The target is a DUF5655 domain-containing protein from Youngiibacter.

Target sequence: MDMLSADSLHRFFRADEGRVSLFCCIREAIGAFGDSNEQMGKSQISFGTRRKFAWVWMPVHTGKGRPEGCLVLTLSLRRKADSLRIAEAVEPYPGRWTTHIIISDARDIDDEVRGLIEEAYLLSK

Starting minibinder sequence: DEEKEEIIREIMSMLKEIIYAADLSDEEDEDLINEIIIMLSQIFPPKIVRDIVKEIMEAIKSR

Co-folded model of the target and the binder:
């Protein structure tokens, strides 16, 4: 398992310890389903196996539904998931769904979200 | 406002040219589009992101 260093996460999240901690919770939830590769881009951290399946990023604008300190977990799915946990979803190709979930607290990573993570992970293989 | 709309049009034009020039496989296109959606979603409201993506995908389809 290739994990990004604490120093790189600190820089990426601009020293927001709450967001670093929350990212580590997301990483742990993803890691429960098996190994994946983490890659740090300029504005997002991706997880992949054969294909990338999950991304974590910070919204620039906070407000309604995007509380201060939140992260967005984006999953690549092959269906429009029917869940109140989904903040937005875009279908760029037929049957391909870019699905956004807001994570504001570790408790937001519940069984419903974990199920969606597992689905995206298995599709990536 | 008009200034934001002009910036959005310039972004769309640049993205269309990059995607056309890259001549990527279907899987590479999907990864690139997902990351474009994320970058746009950091800045723009969901409706604007959907509109930009729709126009980009229509342009790709027509090449």
């Amino acid at each position: 398992m290739d994990m990004l260093s604490a120093d790189s996460l600190h820089r990426f999240f601009r020293a927001d310890e709450g967001r670093v901690s929350l990212f580590c919770c997301i990483r742990e939830a993803i890691g429960a389903f098996g190994d994946s590769n983490e890659q740090m881009g300029k504005s997002q951290i991706s997880f992949g196996t054969r294909r990338k399946f999950a991304w974590v990023w910070m919204p620039v604008h906070t407000g309604k539904g995007r509380p201060e300190g939140c992260l967005v977990l984006t999953l690549s799915l092959r269906r429009k998931a029917d869940s109140l946990r989904i903040a937005e979803a875009v279908e760029p190709y037929p049957g391909r769904w870019t699905t956004h979930i807001i994570i504001s607290d570790a408790r937001d990573i519940d069984d419903e979200v974990r199920g969606l993570i597992e689905e995206a992970y298995l599709l990536s293989k | 406002d008009e200034e934001k709309e002009e910036i959005i049009r310039e972004i769309m034009s640049m993205l269309k040219e990059i995607i056309y020039a890259a001549d990527l496989s279907d899987e590479e296109d999907e990864d690139l589009i997902n990351e474009i959606i994320i970058m746009l979603s950091q800045i723009f409201p969901p409706k604007i992101v959907r509109d930009i993506v729709k126009e980009i995908m229509e342009a790709i389809k027509s090449r």

All structures and outcomes described here come from computation, not from experiment.

## Trial 1: E27D

Binder E27 forms a salt bridge with target R50 and lies against target R51, with a backbone hydrogen bond to it. With E27D, would the binder be expected to hold the target more firmly?

Prediction: No, about as firmly as before. D27 pairs with both arginines, suggesting that the shorter acid still reaches this positive patch. The starting design remains the parent sequence.

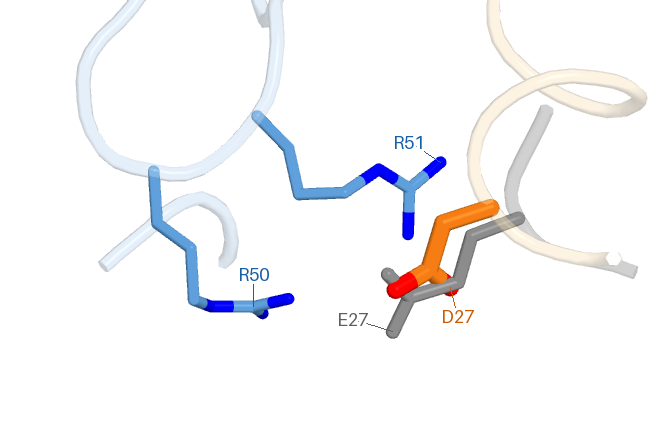
E27D beside target R50 and R51, with the old side chain gray, the new one orange and target residues blue. In every panel, a dashed line is a polar contact in that particular model; the discussion ignores those that don't recur across predictions.

## Trial 2: D29L/E30D/I38W

Binder D29 grazes target Y93, E30 pairs with target R51 and R96, and I38 nestles among target Q44, W55, W57 and T74. Is the D29L/E30D/I38W variant predicted to bind worse?

Prediction: Yes, far worse, and it is discarded. The binder cannot be placed reliably. Tryptophan may be too bulky for the space I38 fills, though the other substitutions could contribute.

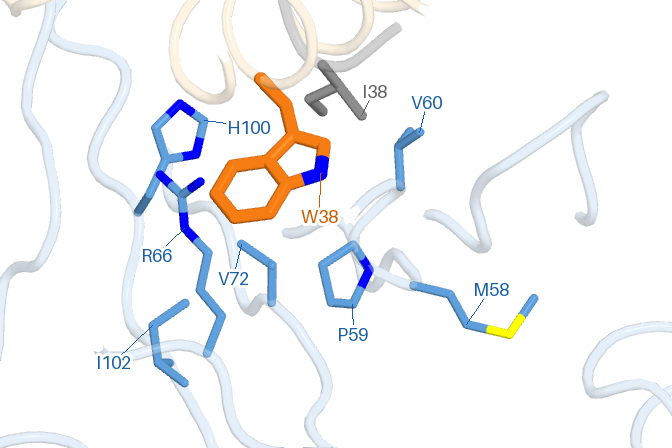
I38W with target residues including V60, R66 and H100.

## Trial 3: E30G/Q42M/R50K

Binder E30 pairs with target R51 and R96, Q42 hydrogen-bonds to target S43, and the binder's R50 pairs with target E88. Does E30G/Q42M/R50K make this a weaker binder in the model?

Prediction: No, a far stronger one, which becomes the parent sequence. M42 rests against target S43 and W57 and keeps a backbone hydrogen bond with target V60. Binder S41 gains a hydrogen bond to target H100, while G30 and K50 make little contact. The lost salt bridges seem dispensable, but no single substitution can be credited.

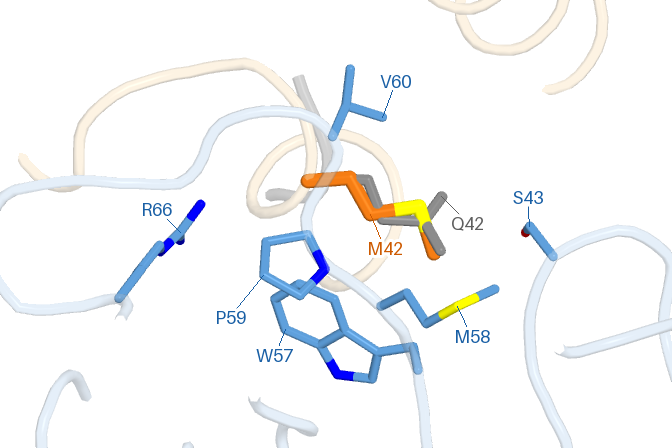
Q42M with target S43, W57 and V60.

## Trial 4: I7L/S41D/M57A

Binder I7 touches target V60, S41 sits among target W57, R66 and H100, and M57 covers target P92 and Y93. Would I7L/S41D/M57A give a firmer predicted hold?

Prediction: No, a far looser one, so the parent sequence stays. D41 adds a salt bridge to target R66, but L7 only grazes target V60 and A57 loses target Y93. Reduced nonpolar contact, or the cost of burying a charge, may outweigh the new pairing.

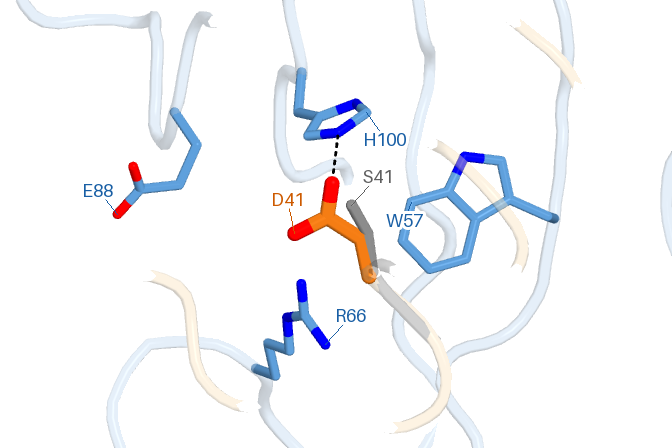
S41D with target W57, R66 and H100.

## Trial 5: S41I/P46R/M57V

Binder S41 hydrogen-bonds to target H100, P46 touches target E88, and M57 meets target P92 and Y93. Is the S41I/P46R/M57V variant expected to bind worse?

Prediction: Yes, much worse, and it is dropped. No dependable bound structure emerges. Isoleucine cannot make serine's side-chain hydrogen bond and may crowd its site, although its effect is not isolated.

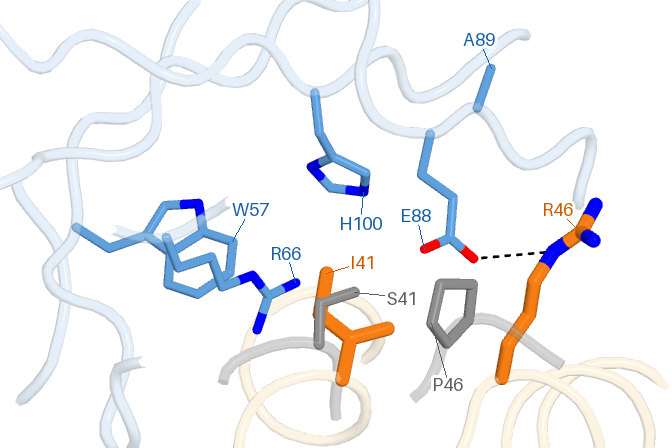
S41I/P46R with target W57, R66, E88 and H100.

## Trial 6: E27L/I37V/F44I

Binder E27 pairs with target R50, I37 lies on target V90, P92 and T98, and F44 brushes target R66. Does E27L/I37V/F44I weaken predicted binding?

Prediction: Yes, it is weaker, and the parent sequence stands. V37 keeps the same partners, while L27 and I44 make no lasting contact. Removing the acid beside the target's arginines is one plausible cost, and valine's smaller surface is another.

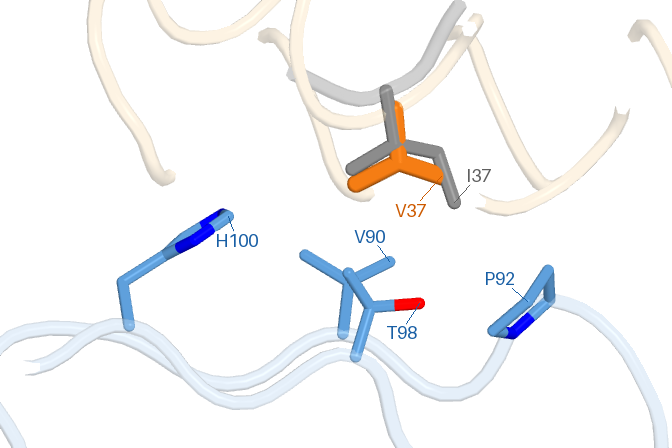
I37V with target V90, P92 and T98.

## Trial 7: E3M/E10V/I33K

In the binder's first helix, E3 pairs with target R14 and E10 touches target K42. In its second, I33 rests on target P92. With E3M/E10V/I33K, would the modelled binder hold on more firmly?

Prediction: No, far less firmly, and none is kept. All three positions lose steady contact, and binder E27 loses its salt bridge to target R50. Removing two acids and adding a lysine probably suits this positively charged surface poorly.

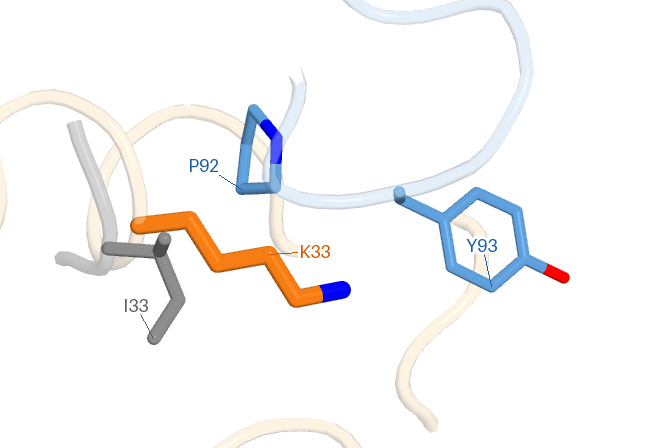
I33K with target P92 and Y93.

## Trial 8: E27D/N34T/P46I

Binder E27 pairs with target R50, N34 touches target W55 and hydrogen-bonds to target T98, and P46 meets target E88. Is the E27D/N34T/P46I variant predicted to bind worse?

Prediction: No, about equally, so the parent sequence is retained. D27 pairs with target R51, T34 stays on target W55, and I46 stays on target E88. The hydrogen bond to T98 disappears, suggesting it is not essential.

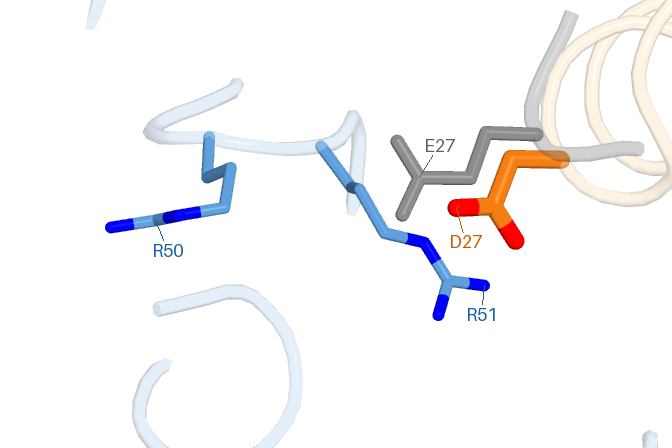
E27D with target R50 and R51.

## Trial 9: V49Y

V49, in the binder's third helix, only skims target V90. Does V49Y make this a weaker binder in the model?

Prediction: Yes, weaker, so valine stays. Y49 hardly reaches target E88 and H100. Binder K50 gains a hydrogen bond to the backbone of target A89, but binder S41 loses its contacts with H100. The large ring probably disturbs that neighboring interaction.

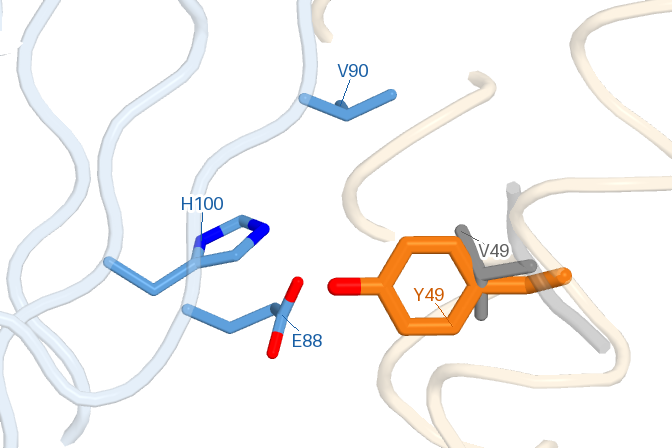
V49Y with target E88, V90 and H100.

## Trial 10: E6K/N34F/E35D

Binder E6 has no steady partner, N34 touches target W55 and T98, and E35 hydrogen-bonds to W55 and pairs with target K52. Would E6K/N34F/E35D be expected to tighten the binder's hold?

Prediction: No, it loosens it greatly and is discarded. The binder's placement becomes uncertain. Phenylalanine may crowd target W55, or the shorter D35 may fall short of its partners.

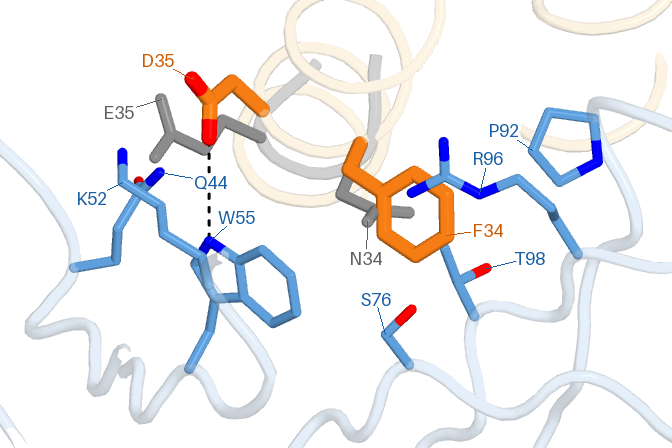
N34F/E35D with target K52, W55 and T98.

## Trial 11: D29V/N34T/P46V

Binder D29 brushes target Y93, N34 contacts target W55 and T98, and P46 lies against target E88. Is the D29V/N34T/P46V variant expected to bind worse?

Prediction: No, better, and it becomes the parent sequence. T34 keeps target W55 and hydrogen-bonds to target R96, which also engages binder G30 and D31. V46 stays on target E88, and V29 has no steady partner. The bonds around R96 may help, but N34T also appears in the neutral trial 8, so it cannot take the credit alone.

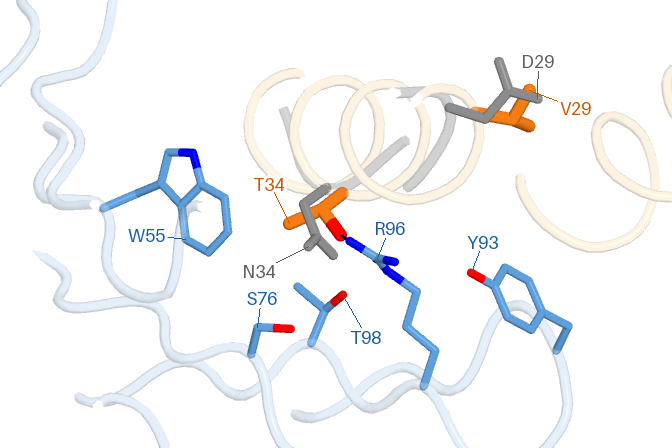
D29V/N34T with target W55, Y93, R96 and T98.

## Trial 12: T34L/S41P/V49L

Binder T34 hydrogen-bonds to target R96, S41 does so to target R66 and H100, and V49 grazes target V90. Does T34L/S41P/V49L weaken computed binding?

Prediction: Yes, it is far weaker, and the parent sequence stays. The model finds no trustworthy arrangement of the pair. Two hydrogen-bonding hydroxyls are removed, and proline may distort the binder's second helix.

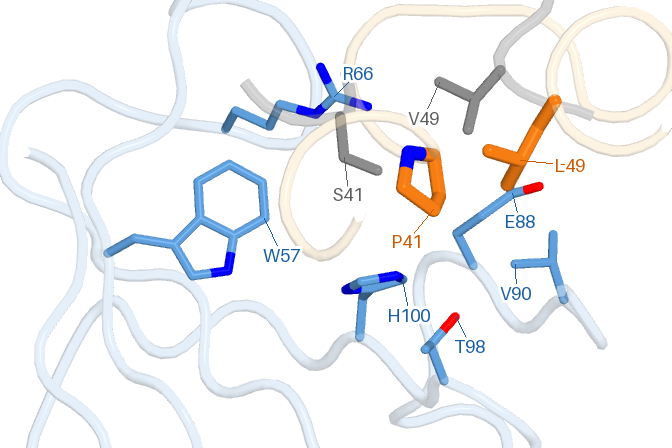
S41P/V49L with target W57, R66, V90 and H100.

## Trial 13: D31T

D31, in the binder's second helix, forms a salt bridge with target R96. With D31T, would the binder be expected to hold on more firmly?

Prediction: Yes, more firmly, and D31T joins the parent sequence. T31 rests against target K52, while binder E27 takes up the pairing with R96. The gain may come from adding a contact while another acid keeps the arginine satisfied.

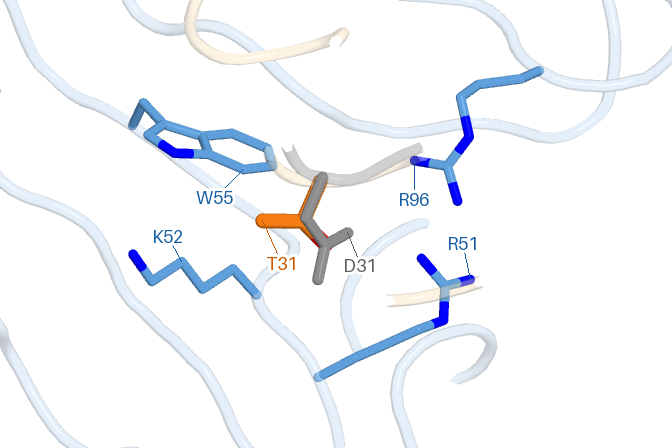
D31T with target R51, K52, W55 and R96.

## Trial 14: E27D/M39L/V53I

Binder E27 pairs with target R51 and R96, M39 skims target S43, and V53 sits on target V90 and P92. Is the E27D/M39L/V53I variant predicted to bind worse?

Prediction: No, about equally, and it is not carried forward. D27 pairs with target R50 and R51, L39 remains peripheral, and I53 keeps target P92 but loses V90. These conservative substitutions seem to preserve enough of the original chemistry.

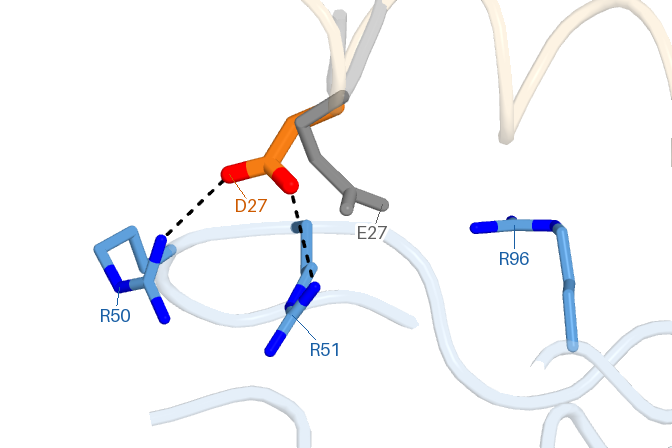
E27D with target R50, R51 and R96.

## Trial 15: V53F

Binder V53 fits against target V90 and P92. Does V53F make this a weaker binder in the model?

Prediction: Yes, far weaker, so valine stays. F53 retains only target P92. Binder G30 and T34 lose their hydrogen bonds to target R96, and S41 lies less closely on target H100, although E10 gains a salt bridge to target K42. The ring is probably too large and shifts the binder.

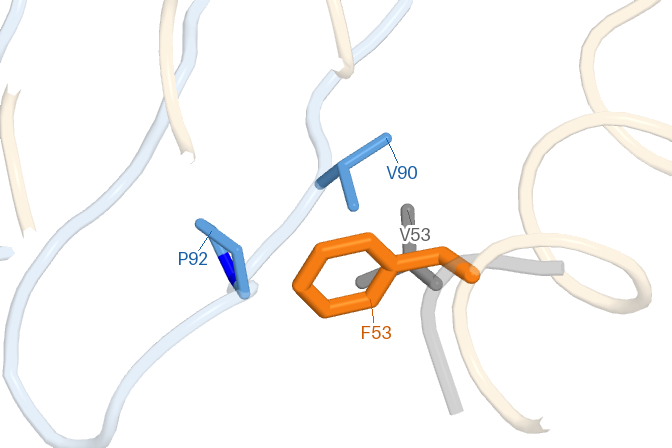
V53F with target V90 and P92.

## Trial 16: E10Q

Binder E10 lies against target K42. Would E10Q give a firmer predicted hold?

Prediction: No, about as firm as before, and the parent sequence is unchanged. Q10 touches the same lysine, suggesting that this contact does not need a negative charge.

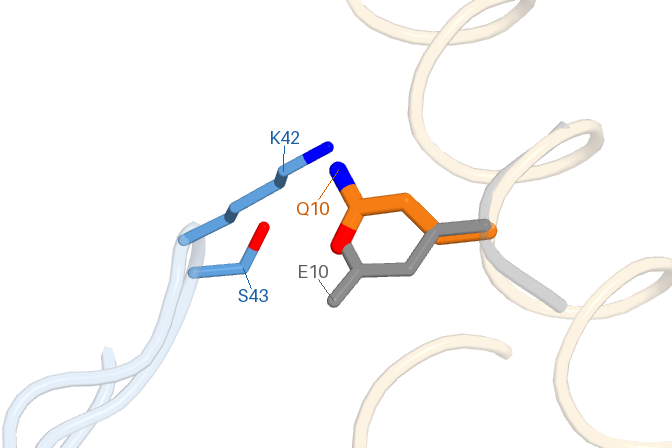
E10Q with target K42 and S43.

## Trial 17: M57Q

M57, in the binder's third helix, rests on target P92. Is the M57Q variant expected to bind worse?

Prediction: Yes, worse, so methionine stays. Q57 hydrogen-bonds to the backbone of target P92 and touches target Y93, but binder I33 loses Y93 and T34 loses its bond to target R96. A nonpolar side chain appears to suit this loop better than an added polar bond.

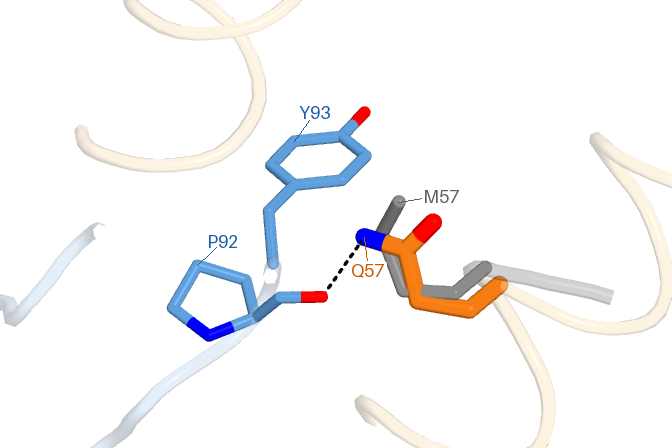
M57Q with target P92 and Y93.

## Trial 18: I8L/E10Q/D23T

Binder I8 and D23 have no lasting target contact, while E10 touches target K42. Does I8L/E10Q/D23T weaken modelled binding?

Prediction: No, binding is essentially unchanged, and the parent sequence stands. Q10 keeps target K42 and adds a hydrogen bond to target S43, with no evident benefit. L8 and T23 still have no steady partners, which may explain their tolerance.

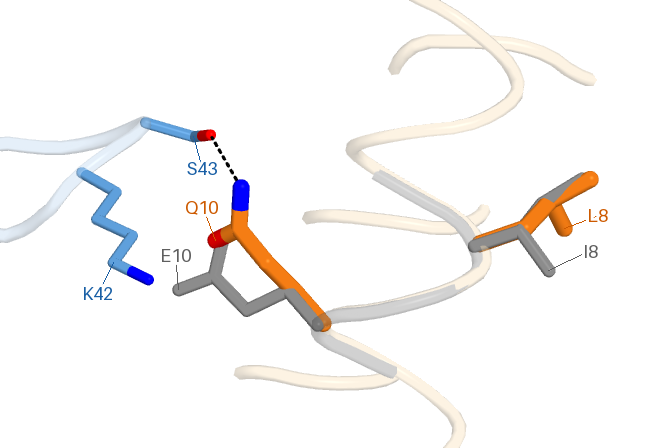
I8L/E10Q with target K42 and S43.

## Trial 19: I7F/I33K/I38Y

Binder I7 touches target V60, I33 covers target P92 and Y93, and I38 sits among target Q44, W55, W57 and T74. With I7F/I33K/I38Y, would the binder be expected to hold on more firmly?

Prediction: No, far less firmly, and the variant is dropped. No reliable complex is found. Crowding at position 38 and a charge at 33 would fit trials 2 and 7, though neither is tested alone.

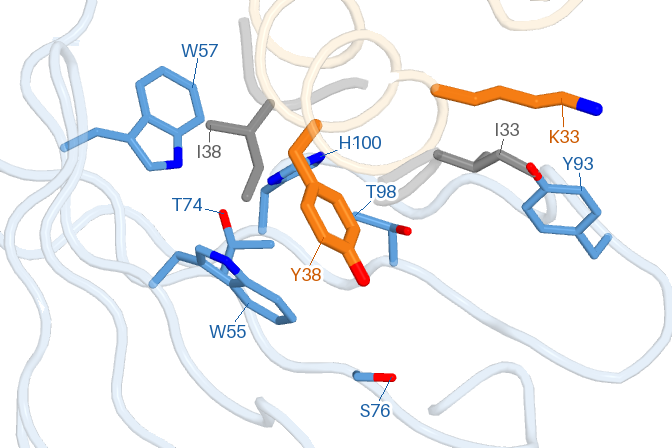
I33K/I38Y with target W55, W57, T74 and Y93.

## The resulting design

The best design is the parent sequence from trial 13. It carries D29V/E30G/D31T/N34T/Q42M/P46V/R50K and is predicted to bind far better than the start.

Final sequence: DEEKEEIIREIMSMLKEIIYAADLSDEEVGTLITEIIIMLSMIFPVKIVKDIVKEIMEAIKSR

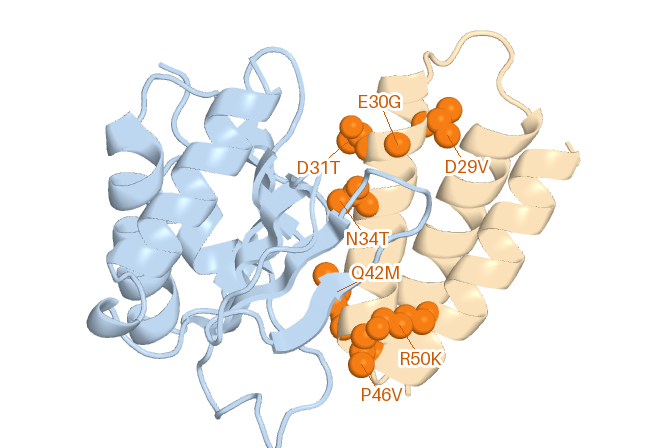
The final complex, with the target pale blue, the binder pale orange and side chains that differ from the start as orange spheres.

The predictions favor an interface carried by the binder's second helix and supported by its third, with nonpolar side chains of moderate size. Binder I38 lies on target W55 and W57, with M42 alongside, while binder I33, I37, V53 and M57 cover the target patch around V90, P92 and Y93.

Around this core, the favored design places small hydroxyl residues: S41 by target H100, T34 by target R96 and T31 by target K52. Acids meet the target's basic residues, with E35 at target K52 and either glutamate or aspartate at binder position 27. Not every salt bridge is needed, since predicted binding improves in variants that give up those at binder positions 30, 31 and 50.

The predictions most clearly disfavor aromatic rings at binder positions 49 and 53 and glutamine at 57, each tested alone. Less certainly, because the substitutions come in groups, they also disfavor large side chains at 34 and 38, lysine at 33, removing the acid at 27 and replacing S41.